# Designing a minibinder against calmodulin

A lone tryptophan sits near the end of calmodulin from Seminavis robusta, offering a broad, flat ring for a binder to rest against. It belongs to a largely helical site where hydrophobic side chains mix with polar and charged ones.

The target sequence: MGLSDEQKEEYEDCFKLFDKDEDGKIEAREIADVVRALGLNPSEPQVEEMVKKVSPKGGPVGVDAIFTVMDGHGIVNGTAEQVLESFKIFDNQGEGKILATEMKAVYCNMGEKFNEEEAEKLMKALPVDDKGYVDYAEWTKMIFSA

The starting design, a 67-residue minibinder: SKSKPELWLEFSEFWFLLGAVPEDKFNEFKEALKNGDLKKARRYFNLFLAYFTEYQVDLAEGKVPRR

Co-folded model of the target and the binder:
Amino acid sequence: MGLSDEQKEEYEDCFKLFDKDEDGKIEAREIADVVRALGLNPSEPQVEEMVKKVSPKGGPVGVDAIFTVMDGHGIVNGTAEQVLESFKIFDNQGEGKILATEMKAVYCNMGEKFNEEEAEKLMKALPVDDKGYVDYAEWTKMIFSA
Amino acid sequence: SKSKPELWLEFSEFWFLLGAVPEDKFNEFKEALKNGDLKKARRYFNLFLAYFTEYQVDLAEGKVPRR
Repeated sequence: MGLSDEQKEEYEDCFKLFDKDEDGKIEAREIADVVRALGLNPSEPQVEEMVKKVSPKGGPVGVDAIFTVMDGHGIVNGTAEQVLESFKIFDNQGEGKILATEMKAVYCNMGEKFNEEEAEKLMKALPVDDKGYVDYAEWTKMIFSA
Repeated sequence: SKSKPELWLEFSEFWFLLGAVPEDKFNEFKEALKNGDLKKARRYFNLFLAYFTEYQVDLAEGKVPRR
């Protein structure tokens, strides 16, 4: 393995967040979540490949599995670009902002329906500007800029 | 202006209300912030960010399995 002692300690600390039984094992399906918590955003095929590599029979794994997948190649870091691209799906004009009323329709009606109380709480959590838009590009930029 | 942990909380609250993140992990995230454990809080935030991007794609494809 090409990992430093500092990297192994970091990865072990993160692994422990998912090892609820403190038995040194996590479920195979949780491997990707450890990787995500470490700041990477593997694609679905990459998740399948890493799980097959370290848990070919689907059984629980120890922290050495995390060392193996983190020492590998091909995992793409989670980025502001991925968040922005996820919002762009719903931004017909491509301006980096979406009307709050359109976001309400997307989130509250396209999937499972929200009741009025749920929808109100959700929409109050959005940073709606004085023109009724959510500037998701600026909102996302604020997370990654400092 | 807002600090990074305040921004993490703002986004994570939206994601929680949306149904994209599990309540137990959201509570652990908030506890980490309360305790000043910013390293732990960032790990939960990274996880939530990945969940949200998946949620958005699934929603656009009509797959969102929300309550």

The binder's first helix lies against target Trp139, Leu122 and Tyr107, while its third helix runs from target Leu17 and Ala37 across to Ser86 and Phe90. All structures and binding effects here are computed, and none has been tested by experiment. Each variant is compared with the reference, the best design up to that point, and its mutations carry forward only if it becomes the new reference. Mutations are always in the binder.

Variant 1. Does predicted binding rise after changing leucine 17 to isoleucine? Result: No, it stays flat. Both side chains rest against target Lys121 and Leu122 from the first helix, suggesting that either hydrophobic shape serves.

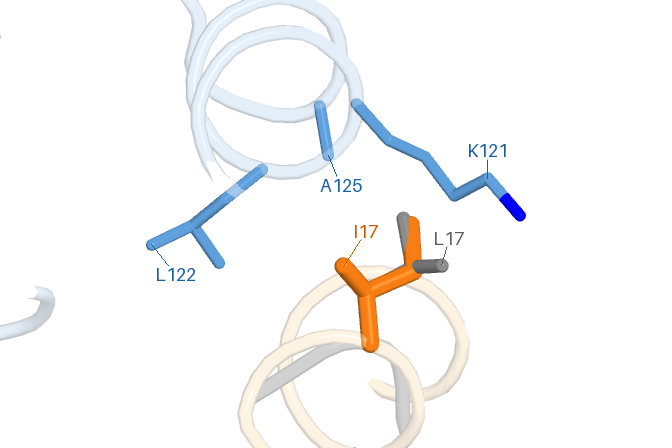
Leucine 17 to isoleucine, with the old side chain in gray, the new one in orange, and target Lys121, Leu122 and Ala125 in blue. Dashes in these pictures mark polar contacts in a single prediction; the description keeps to bonds found in a majority of the models.

Variant 2. Would one anticipate weaker binding from valine 57 to isoleucine? Result: No, comparable binding is predicted. This third-helix position only grazes target Ile89, with or without the extra carbon.

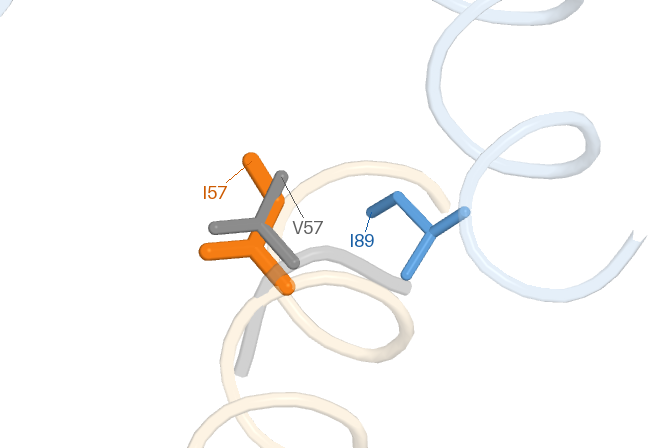
Valine 57 to isoleucine, beside target Ile89.

Variant 3. If I change tyrosine 51 to histidine and phenylalanine 52 to valine, does binding go down? Result: No, it is predicted to hold steady. In the third helix, His51 loses the tyrosine's hydrogen bond to target Asp33, and Val52 falls short of target Phe87. Binder Trp15 picks up contacts with target Phe87 and Tyr107, which may compensate.

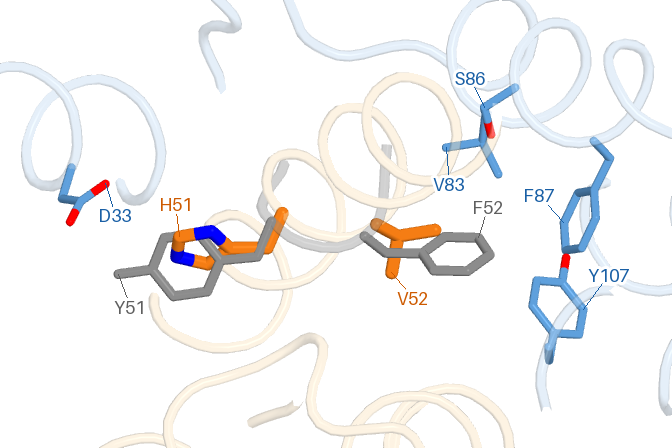
Tyrosine 51 to histidine and phenylalanine 52 to valine, with target Asp33, Phe87 and Tyr107.

Variant 4. Does leucine 59 to isoleucine leave binding better or worse? Result: Neither; modelled binding looks about equal. This third-helix residue keeps its contacts with target Phe90 and Met110 and gives up those with Val106 and Tyr107, apparently at little cost.

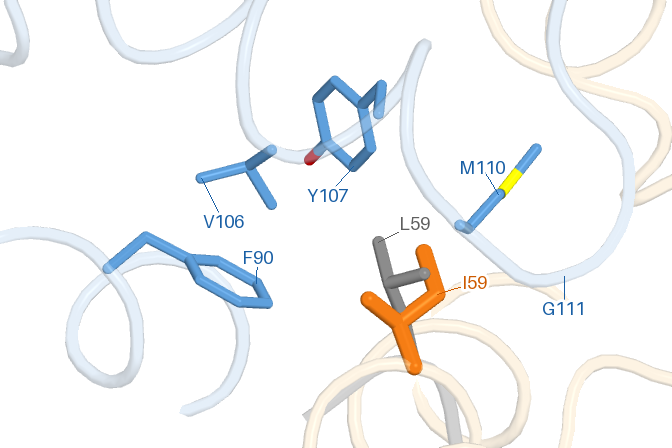
Leucine 59 to isoleucine, among target Phe90, Val106, Tyr107 and Met110.

Variant 5. Are arginine 43 to phenylalanine and valine 57 to leucine tolerated without loss of affinity? Result: Yes, and predicted affinity even improves. Arg43, in the third helix, hydrogen-bonds to the backbone of target Glu10 and lies against target Cys14, Leu17 and Ala37. Phe43 loses the bond but keeps that packing and extends it to target Glu10 and Asp13. Leu57 still only brushes target Ile89. An aromatic ring plausibly suits the mostly nonpolar patch better than a charged side chain, though neither mutation is tested alone. Both carry forward in the new reference.

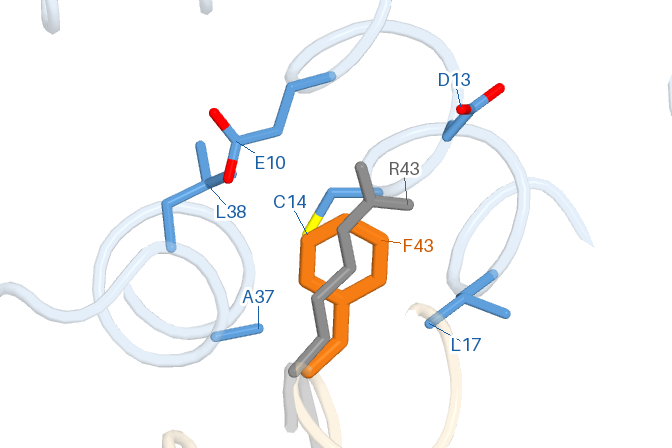
Arginine 43 to phenylalanine, with target Glu10, Asp13, Cys14, Leu17 and Ala37.

Variant 6. Does binding rise after changing leucine 49 to phenylalanine and glutamate 54 to arginine? Result: No, computed binding stays level. Both sit in the third helix. Phe49 adds target Val83 and Ile143 to the leucine's contact with Phe144. Arg54 removes a negative charge near target Glu44 but finds no lasting partner. Both changes look helpful, so the contacts do not explain the tie.

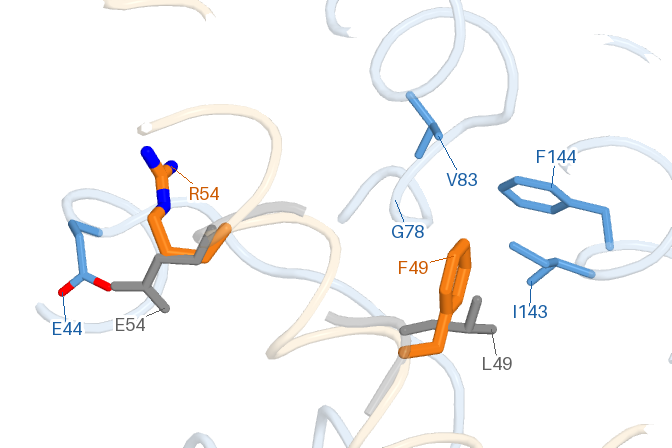
Leucine 49 to phenylalanine and glutamate 54 to arginine, with target Glu44, Val83, Ile143 and Phe144.

Variant 7. Would one expect the leucine 49 to glutamine variant to bind less well than the reference? Result: No, better binding is predicted. Gln49 stays against target Phe144 and adds a hydrogen bond to the backbone of target Ile143. Neither leucine nor phenylalanine has a side chain that can make this bond, so it is the likely source of the gain. This variant becomes the reference.

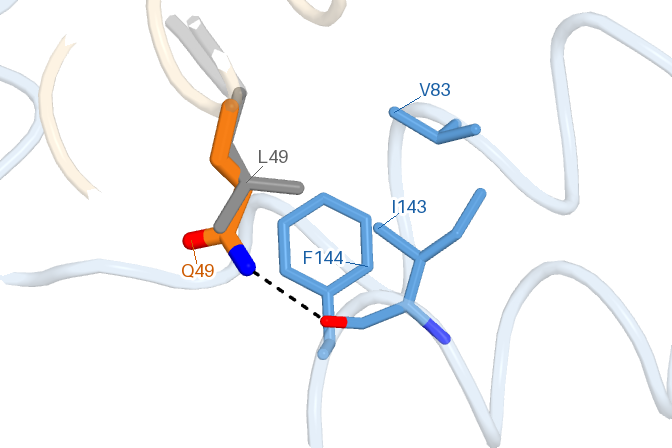
Leucine 49 to glutamine, near target Val83, Ile143 and Phe144.

Variant 8. If I change lysine 4 to tyrosine, does binding go down? Result: No, it holds steady in the model. At the start of the first helix, either residue leans on Ala146, the target's last residue, and the ring finds no additional partner.

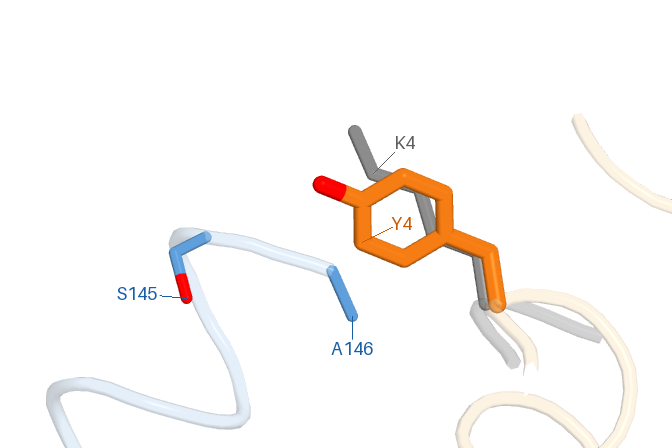
Lysine 4 to tyrosine, beside target Ser145 and Ala146.

Variant 9. Does the leucine 57 to isoleucine variant bind the target more tightly than the reference, or less? Result: Neither; predicted binding is about equal. Both isomers touch target Gln82. Contacts appear elsewhere, including a salt bridge from binder Glu54 to target Arg36, but bring no clear benefit.

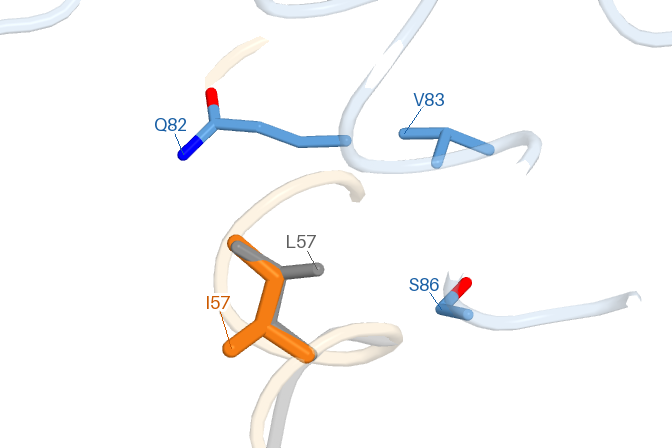
Leucine 57 to isoleucine, with target Gln82, Val83 and Ser86.

Variant 10. Is glutamate 28 to arginine tolerated without loss of affinity? Result: Yes, with predicted affinity unchanged. A salt bridge from the second helix to target Lys20 gives way to two neighboring positive charges. Water may screen these flexible side chains enough that the reversal matters little.

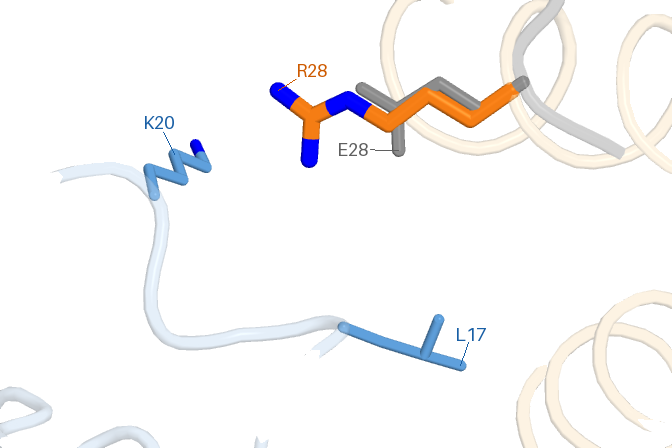
Glutamate 28 to arginine, near target Leu17 and Lys20.

Variant 11. Does binding rise after changing phenylalanine 14 to methionine? Result: No, it is predicted to stay flat. From the first helix, methionine reaches the same target residues as the ring: Tyr107, Leu122, Ala125, Leu126 and Trp139. Hydrophobic bulk seems to matter more here than aromaticity.

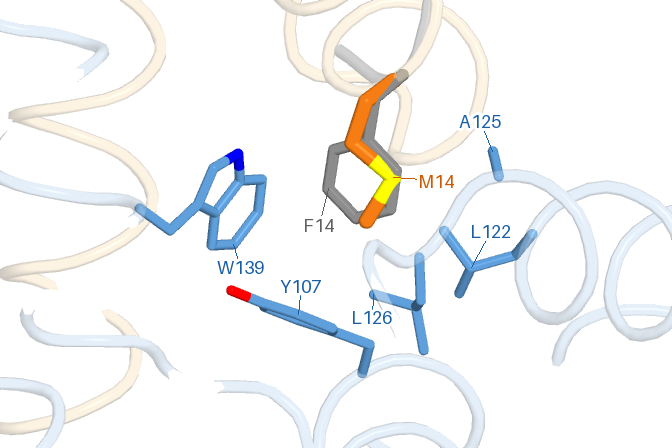
Phenylalanine 14 to methionine, among target Tyr107, Leu122, Leu126 and Trp139.

Variant 12. Would one anticipate weaker binding from leucine 47 to phenylalanine together with threonine 53 to proline? Result: Yes, far weaker binding is predicted. Phe47 keeps target Phe18, Asp33 and Ala37 but loses Arg36, while Pro53 keeps target Val83 and trades Thr79 for Gln82. Binder Trp8 also loses its packing and hydrogen bond with target Ala146. Proline lacks the backbone hydrogen a helix relies on and may distort the third helix, but the bulkier Phe47 could also contribute.

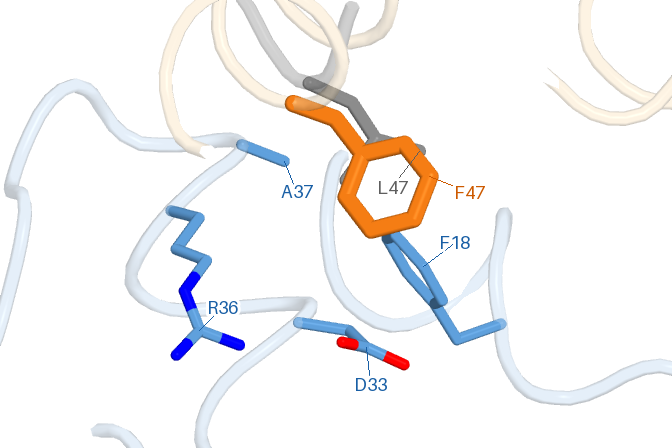
Leucine 47 to phenylalanine, with target Phe18, Asp33, Arg36 and Ala37.

Variant 13. If I change glutamine 49 to arginine and valine 64 to isoleucine, does binding drop? Result: No, computed binding holds steady. Arg49 preserves the hydrogen bond to the backbone of target Ile143 and the contact with Phe144, consistent with this position favoring a hydrogen-bond donor. In the binder's tail, Ile64 leaves target Gly111 and only skims Glu112.

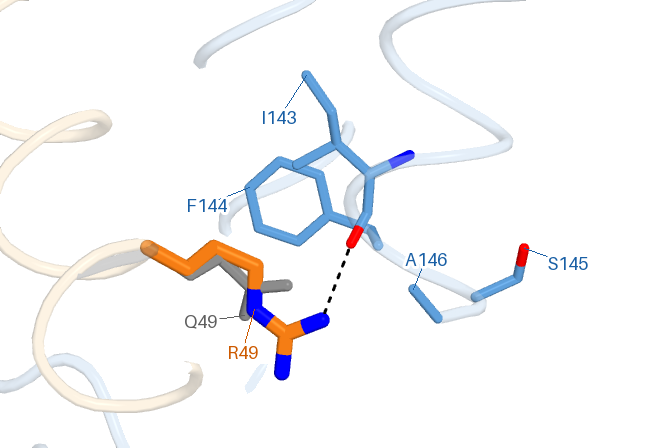
Glutamine 49 to arginine, beside target Ile143 and Phe144.

Variant 14. Does phenylalanine 52 to tyrosine leave binding better or worse? Result: Neither; the predictions are about equal. Phe52 makes only glancing contacts in this reference, and the added hydroxyl forms a hydrogen bond to target Tyr107. Packing lost elsewhere, including binder Phe11 against target Trp139, may offset that bond.

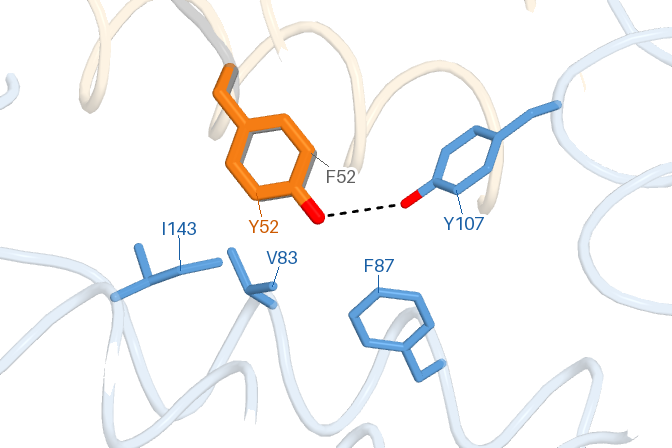
Phenylalanine 52 to tyrosine, among target Val83, Phe87, Tyr107 and Ile143.

Variant 15. Are leucine 47 to isoleucine and glutamine 56 to tyrosine tolerated without loss of affinity? Result: No, a large loss of affinity is predicted. Ile47 loses contact with target Phe18 and Asp33. Farther along the third helix, Gln56 hydrogen-bonds to target Ser86 and Tyr107, whereas Tyr56 keeps only the bond to Tyr107. This pair alone cannot show which mutation is responsible.

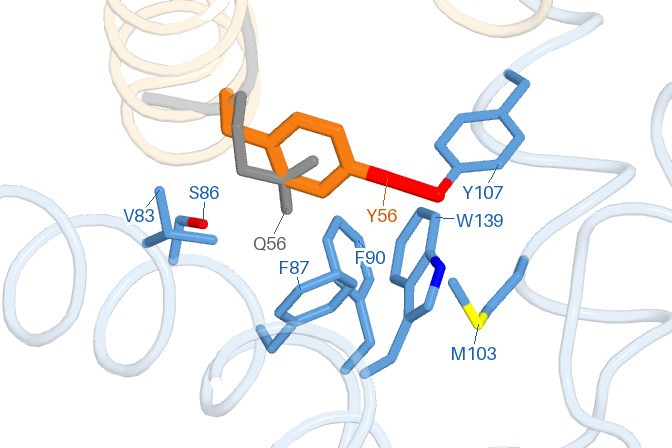
Glutamine 56 to tyrosine, with target Ser86, Phe87, Tyr107 and Trp139.

Variant 16. Would one expect glutamine 56 to tyrosine, on its own, to weaken binding? Result: Yes, far weaker binding is expected. Tyr56 still bonds to target Tyr107, but its bond to target Ser86 comes from the binder's backbone. Binder Phe14 and Leu59 lose contact with target Tyr107, and binder Trp8 loses its bond to target Ala146. This mutation is enough to do the damage, perhaps because the ring crowds a space that fits a slender amide.

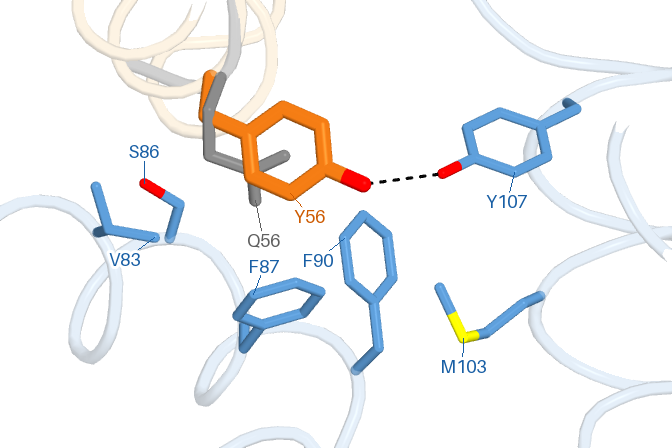
Glutamine 56 to tyrosine, with target Ser86, Phe87, Phe90 and Tyr107.

Variant 17. Does leucine 47 to isoleucine, on its own, leave binding better or worse? Result: Neither; modelled binding looks about equal. Ile47 again loses target Phe18 and Asp33 while keeping Arg36 and Ala37, and a new salt bridge from binder Lys25 to target Asp33 may help compensate. This points to Tyr56 as the main problem in variant 15.

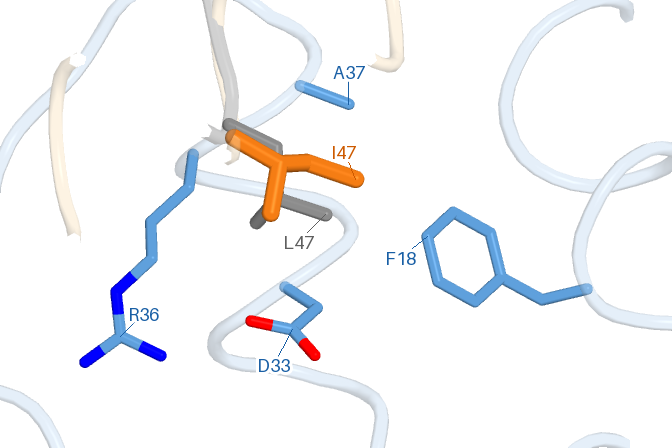
Leucine 47 to isoleucine, near target Phe18, Asp33, Arg36 and Ala37.

Variant 18. If I change lysine 25 to tryptophan, does binding go down? Result: No, it is predicted to hold steady. This second-helix lysine hardly reaches target Phe18, and even the large tryptophan ring only brushes target Phe18 and Asp33, suggesting a position at the rim of the interface.

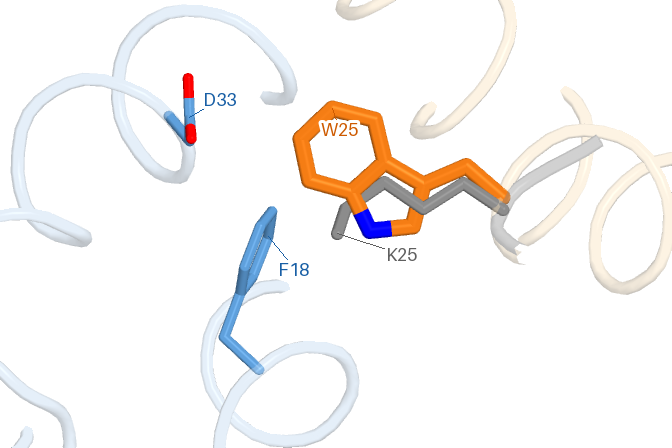
Lysine 25 to tryptophan, beside target Phe18 and Asp33.

Variant 19. Is phenylalanine 11 to tyrosine tolerated without loss of affinity? Result: Yes, with computed affinity unchanged. The first-helix ring loses target Trp139 but stays against target Met142, Ile143 and Ala146, and its new hydroxyl makes no hydrogen bond to the target.

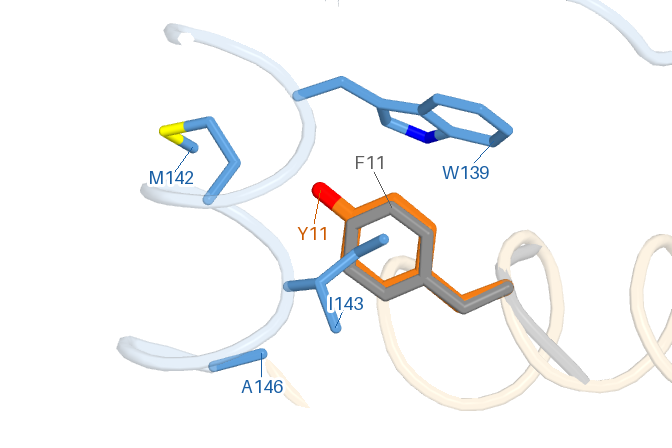
Phenylalanine 11 to tyrosine, with target Trp139, Met142, Ile143 and Ala146.

The best design overall is variant 7, which carries arginine 43 to phenylalanine, leucine 49 to glutamine and valine 57 to leucine. It is predicted to bind far better than the starting design, and its interface is modelled with confidence.

Its sequence: SKSKPELWLEFSEFWFLLGAVPEDKFNEFKEALKNGDLKKARFYFNLFQAYFTEYQLDLAEGKVPRR

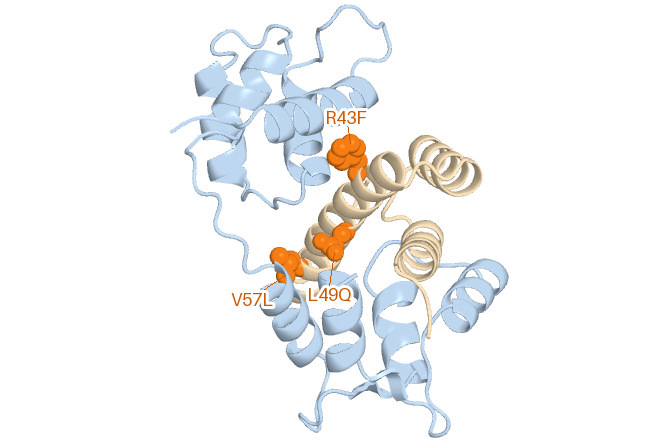
The final complex, with the target in pale blue, the binder in pale orange and the side chains that differ from the start as orange spheres.

So what does this calmodulin want from a binder? Along the first helix, the predictions favor a hydrophobic face. Binder Phe11 and Phe14 cover target Trp139 and its neighbors, while binder Leu17 and Leu18 meet target Leu122. Similar side chains serve about equally well at positions 11, 14 and 17. Binder Trp8 hydrogen-bonds to the backbone of target Ala146, a bond missing from every variant with a large predicted loss, although that does not establish cause.

Along the third helix, the predictions favor packing combined with well-placed polar groups. Phe43, introduced together with Leu57, covers the patch around target Cys14, Leu17 and Ala37, and leucine or isoleucine at position 47 sits against target Arg36 and Ala37. Position 49 does best with a hydrogen-bond donor, glutamine or apparently arginine, that reaches the backbone of target Ile143. Position 56 favors glutamine, which bridges target Ser86 and Tyr107.

The changes to avoid, according to the models, are tyrosine at position 56 and the combination of Phe47 with a mid-helix Pro53. Larger rings at binder positions 4 and 25, or a reversed charge at 28, bring no predicted gain.